Nanobody mutations against a YCII-related domain-containing protein

The surface covered by this nanobody combines strands, helices and loops of a YCII-related domain-containing protein from Pseudomonadota. It mixes hydrophobic side chains with acidic and basic ones.

Target sequence: MLYASFARVRPDKVDKLQAWLAELMRRRAEVLESFRQEGTREEQAYLLPDGQGFVLVHITDADDSDQANAAYETSSLPIDIEHHAMLEECLAERLPLRPSYRCTAAGD

Starting nanobody: QVQLVESGGGSVQAGGSLRLSCAASGSISGLRISGWYRQAPGKQRELVAAITSKGQTNYADFVKGRFTISRDNAKNTVYLQMNSLKPEDTAVYYCKAIEWEEGAKYFSKSYWGQGTQVTVSS

All structures and outcomes here are computed predictions, and real binding may differ. Numbering is sequential along each chain and follows no antibody scheme. Mutations are always in the binder, and each mutant is compared with the current lead, initially the starting nanobody.

Assuming the binder acquires Y106->D in CDR3, the complex is predicted to be less stable. The tyrosine hydrogen-bonds to target E43 and lies against H58, Y72, H83 and L87. The mutant cannot be placed reliably, perhaps because aspartate removes the ring and brings a negative charge near E43.

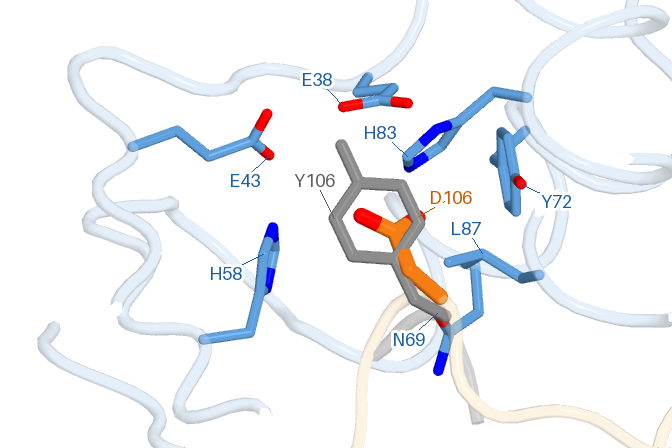
Y106->D near target E43, H58 and Y72, with the old side chain gray, the new one orange and target residues blue. These views use one predicted model apiece and draw its polar contacts as dashes; the description keeps to bonds found in a majority of the models.

With E99->R applied in CDR3, binding is presumably much reduced. The glutamate forms a salt bridge with target R94, and the mutant has no dependable binding position. Repulsion between the arginines is a plausible cause.

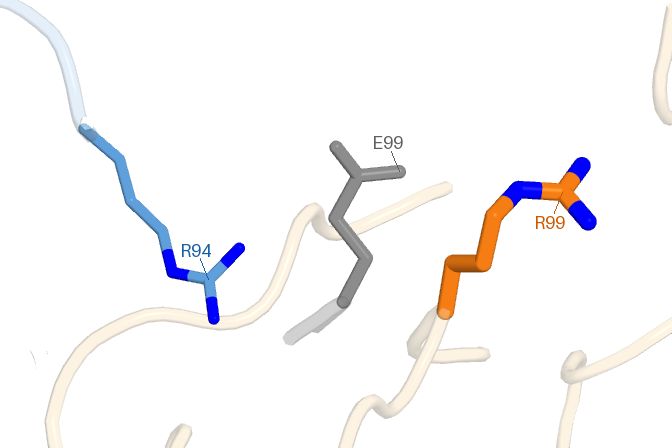
E99->R with target R94.

For binding, the combination of I33->V, A50->L, Y106->K and F107->L is predicted to be detrimental. V33 in CDR1 trades target A70 for T74, which L50 in CDR2 also meets. K106 pairs with target E43 but leaves H58, while L107 keeps S5, F6 and A7 but no longer packs against L56, H58, L91 or R94. Binder E99 also loses its salt bridge. The missing aromatic rings may matter most, though no mutation is isolated.

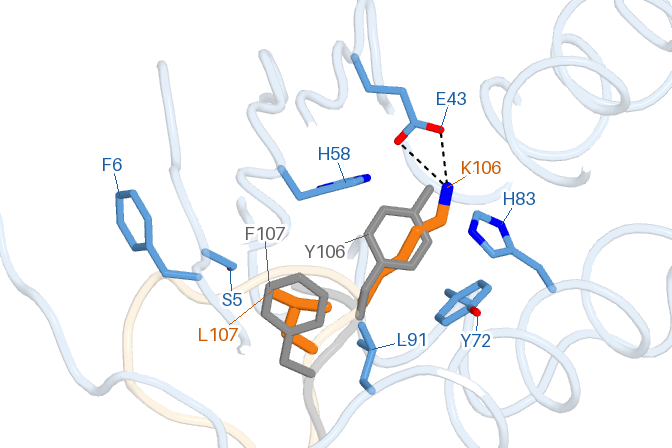
Y106->K and F107->L among target S5, F6, E43, H58 and Y72.

The binder with N58->K in CDR2 is a stronger predicted hit and becomes the current lead. Asparagine already hydrogen-bonds to target T74, and the longer lysine adds packing and a bond to its backbone, which probably explains the gain. Binder E99 loses its bridge to R94 here too, so that pairing appears dispensable.

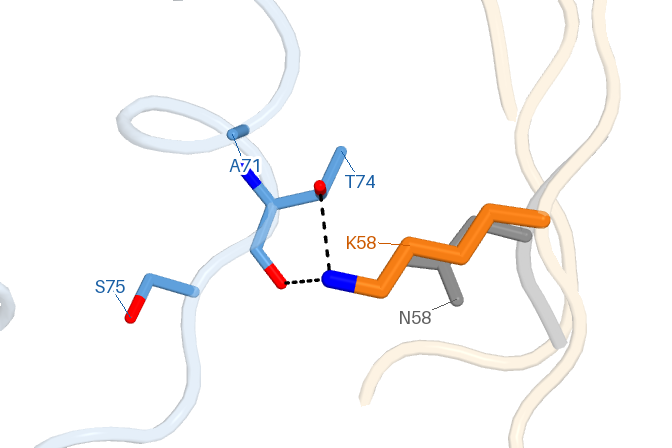
N58->K beside target T74 and S75.

Here is what T52->I in CDR2 does: it leaves predicted affinity about the same. Threonine only grazes target A70, and isoleucine only grazes Q67 and A70, so the extra hydrophobic surface probably stays unburied. The current lead stays.

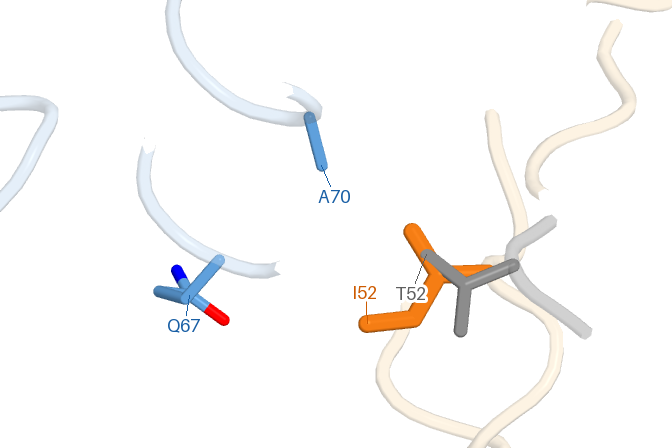
T52->I near target Q67 and A70.

Assuming the binder acquires I98->P, G103->R, Y106->L and S108->P, all in CDR3, the modelled complex is far less stable. In the current lead, I98 and S108 contact target E73, G103 skims the first strand and S65, and Y106 bonds to E43. No trustworthy arrangement emerges for the mutant. The prolines could distort the loop, but the four effects cannot be separated.

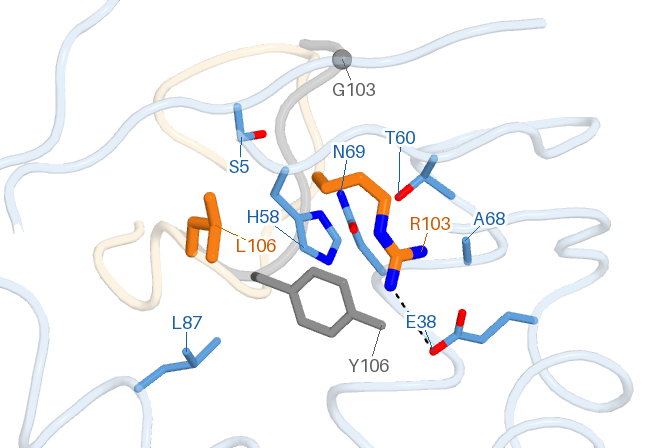
Y106->L and G103->R with target S5, E38, H58 and N69.

With S34->M, K58->N, I98->V and K105->I applied, binding is presumably maintained. Position 34 makes no lasting contact either way, N58 gives up the backbone bond to target T74, and V98 still rests on E73. In CDR3, I105 exchanges lysine's salt bridges with target E38 and E43 for packing against Y3, S65 and A68, retaining T60. Binder Y37 and K96 also engage E73. Gains and losses may cancel, and these mutations are not carried forward.

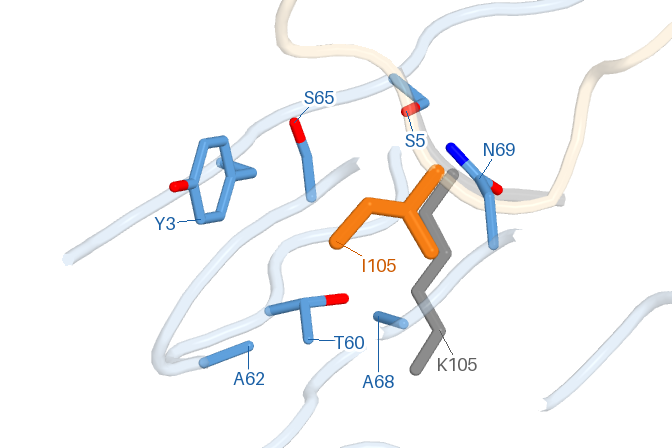
K105->I among target Y3, T60, S65 and A68.

For binding, S108->E is expected to be detrimental. Serine hydrogen-bonds to target E73, whereas glutamate presses a like charge against it. The likely repulsion seems to outweigh new packing between binder L47 and target T74.

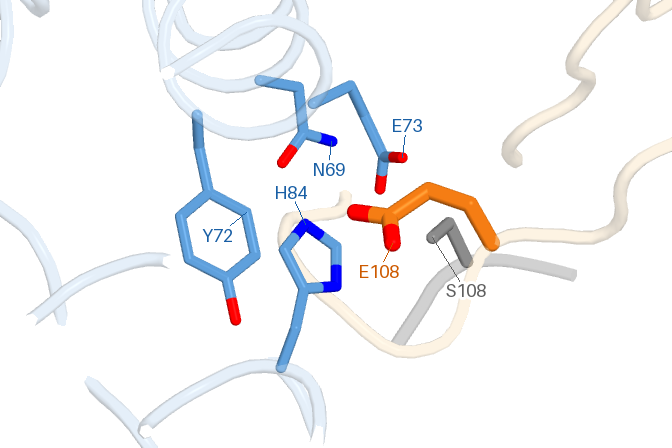
S108->E near target Y72 and E73.

The binder with I33->L is a stronger hit in the prediction and becomes the current lead. Both isomers pack against target A70, and binder A104 loses a backbone bond to N69, so the contacts do not explain the improvement.

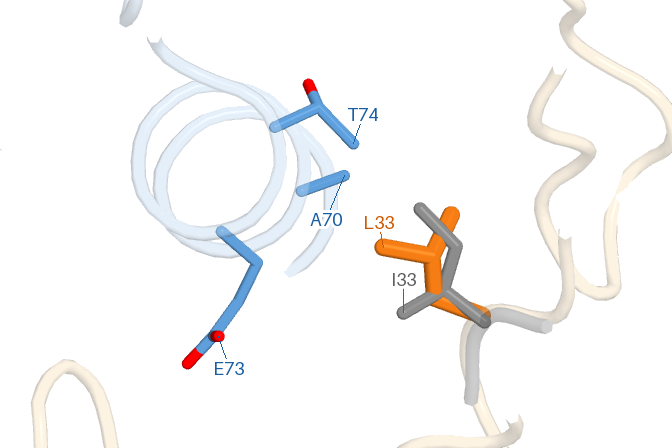
I33->L with target A70, E73 and T74.

Here is what R32->K, I98->V, A104->F and K105->I do together: they raise predicted affinity, and all four enter the current lead. K32 in CDR1 gives up arginine's salt bridge with target D66, while V98 stays on E73. Where alanine touched target R94, F104 spreads across S5, P96, L97 and R98, and its backbone bonds to N69. I105 again replaces salt bridges with packing against Y3, S65 and A68. Binder L33 shifts from target A70 to T74, and Y37 and K96 engage E73. Broader hydrophobic burial is a reasonable explanation, but no single mutation can take the credit.

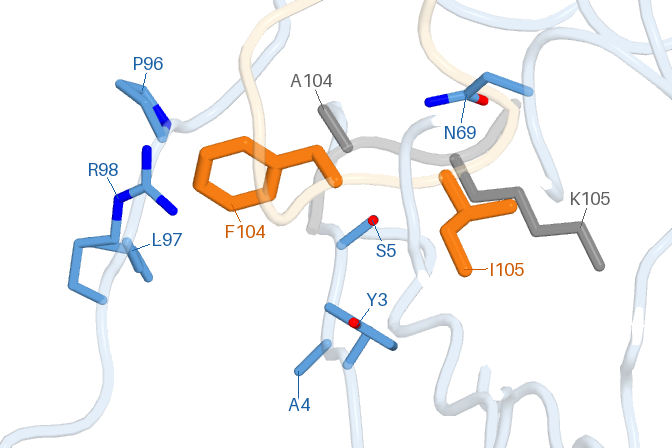
K105->I and A104->F with target Y3, S5, P96, L97 and R98.

Assuming the binder acquires K109->R in CDR3, the complex is expected to be about as stable as before. Neither side chain holds a steady contact with the target, and the charge is conserved. The current lead keeps its lysine.

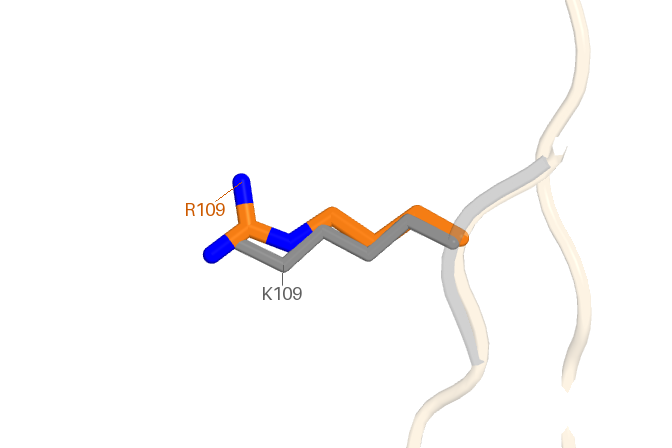
K109->R, with no target residue close enough to be drawn.

With E102->L applied in CDR3, binding is presumably reduced. Leucine removes a like charge near target D66 and keeps the backbone bond to R98, so the contacts leave this loss unexplained. Relieving an apparent repulsion does not guarantee a gain.

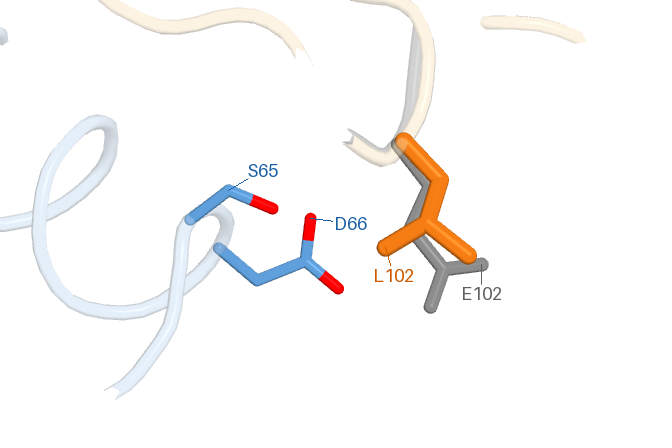
E102->L near target S65 and D66.

For binding, L33->V is predicted to be roughly neutral. Leucine packs against target E73 and T74, which the shorter valine hardly reaches. Binder K54 loses a salt bridge with D66 and K58 a bond to T74, but A50 and W100 gain packing on T74 and E73, perhaps compensating. L33 is retained.

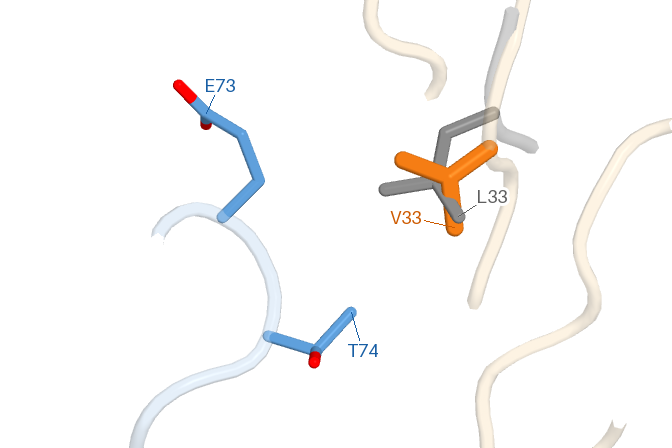
L33->V beside target E73 and T74.

The binder with G103->T is a weaker predicted hit. The glycine backbone hydrogen-bonds to target S65, whereas threonine merely brushes the first strand, L97 and R98. Binder E102 takes over the S65 bond and loses its own to R98, suggesting that a side chain at 103 rearranges the loop.

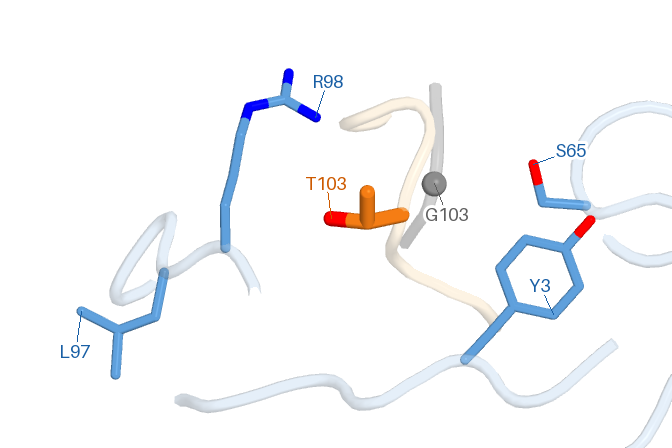
G103->T among target Y3, S65, L97 and R98.

Here is what K54->R, W100->L, E102->Q and I105->W do together: they lower predicted affinity sharply. R54 in CDR2 adds a salt bridge with target D64 to the one with D66. In CDR3, L100 keeps only N69, losing tryptophan's bond to D66 and its packing on D66 and A70. Q102 loses the backbone bond to R98, and W105 reaches N69 but loses Y3 and the backbone bond to S5. Lost packing at 100 and crowding at 105 may both contribute.

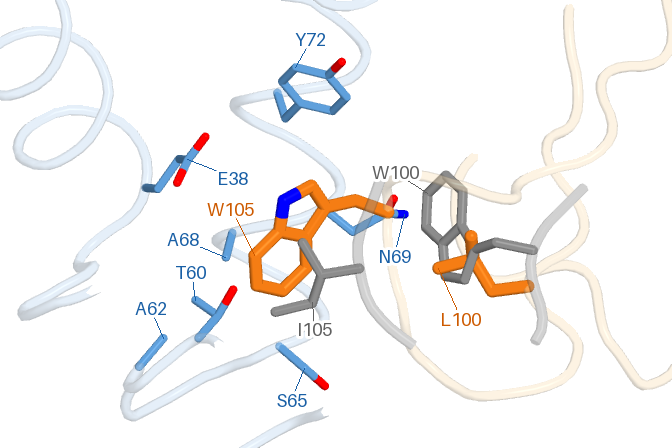
I105->W and W100->L with target T60, S65, A68 and N69.

Assuming the binder acquires I105->S, the modelled complex is less stable. Isoleucine sits against target Y3, T60, S65 and A68, with a backbone bond to S5. Serine leaves these for N69 and Y72. Binder K32 gains a salt bridge with D66, apparently too little to offset the vacated pocket.

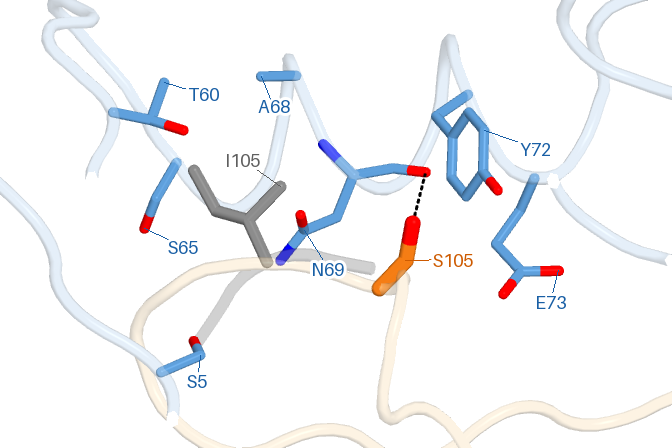
I105->S with target T60, A68, N69 and Y72.

With G103->L applied, binding is presumably reduced. Leucine packs against target R98 but gives up glycine's bond to S65, while binder E102 and F104 lose their contacts with R98. Since polar threonine and hydrophobic leucine both fare worse, glycine's small size or backbone freedom probably matters.

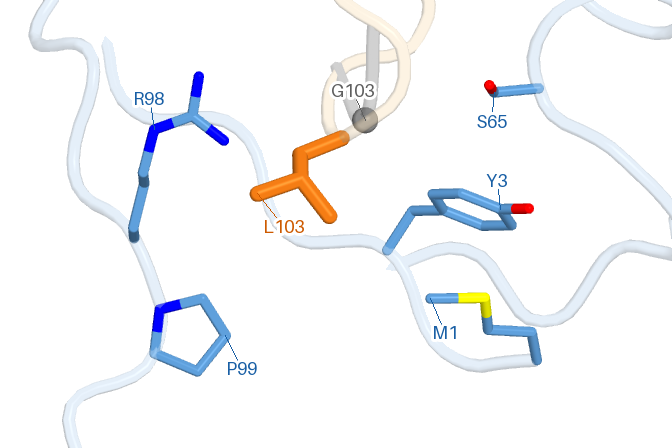
G103->L near target Y3, S65 and R98.

For binding, I105->A is expected to be detrimental. Alanine keeps the backbone bond to target S5 but loses isoleucine's packing against Y3, T60, S65 and A68, and some polar contacts elsewhere lapse. As with serine, the side chain seems too small for the site.

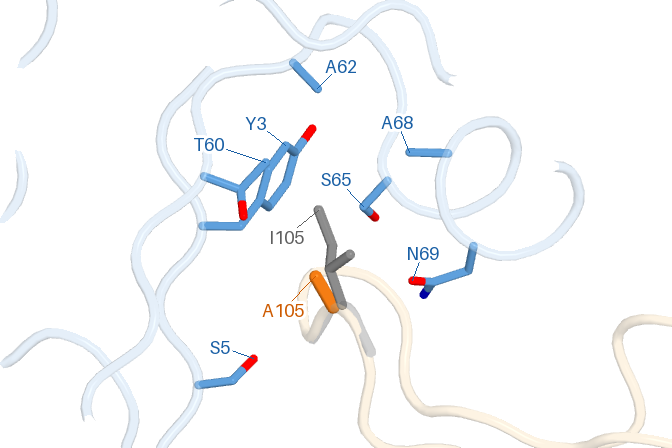
I105->A among target Y3, S5, T60 and A68.

The best design overall carries R32->K, I33->L, N58->K, I98->V, A104->F and K105->I. It is predicted to bind far better than the starting nanobody, and its interface is modelled with confidence.

Final nanobody: QVQLVESGGGSVQAGGSLRLSCAASGSISGLKLSGWYRQAPGKQRELVAAITSKGQTKYADFVKGRFTISRDNAKNTVYLQMNSLKPEDTAVYYCKAVEWEEGFIYFSKSYWGQGTQVTVSS

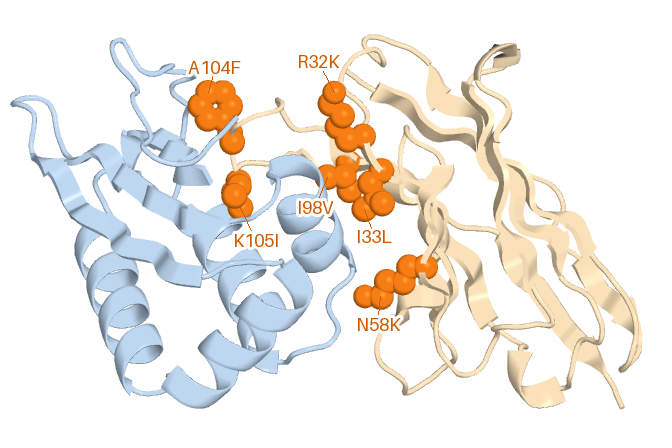
The final complex, with the target pale blue, the binder pale orange and side chains that differ from the start as orange spheres.

The predictions favor an interface carried mainly by CDR3, with glycine at 103 followed by bulky, largely hydrophobic residues. Binder F104 covers target P96 to R98, I105 fills the site by Y3, T60 and A68, Y106 bonds to E38 and E43, and F107 lies across the strands near L56 and L91. W100 covers target D66, N69 and A70. Support for F104, F107 and W100 comes only from combined mutations. Around target E73 and T74, the predictions favor leucine or valine at 33, lysine at 58 and a small hydrogen-bonding residue at 108.

They disfavor acids at 106 and 108, arginine at 99, leucine in place of E102, added bulk at 103 and small side chains at 105. The substitutions tried at the peripheral positions 52 and 109 make little predicted difference.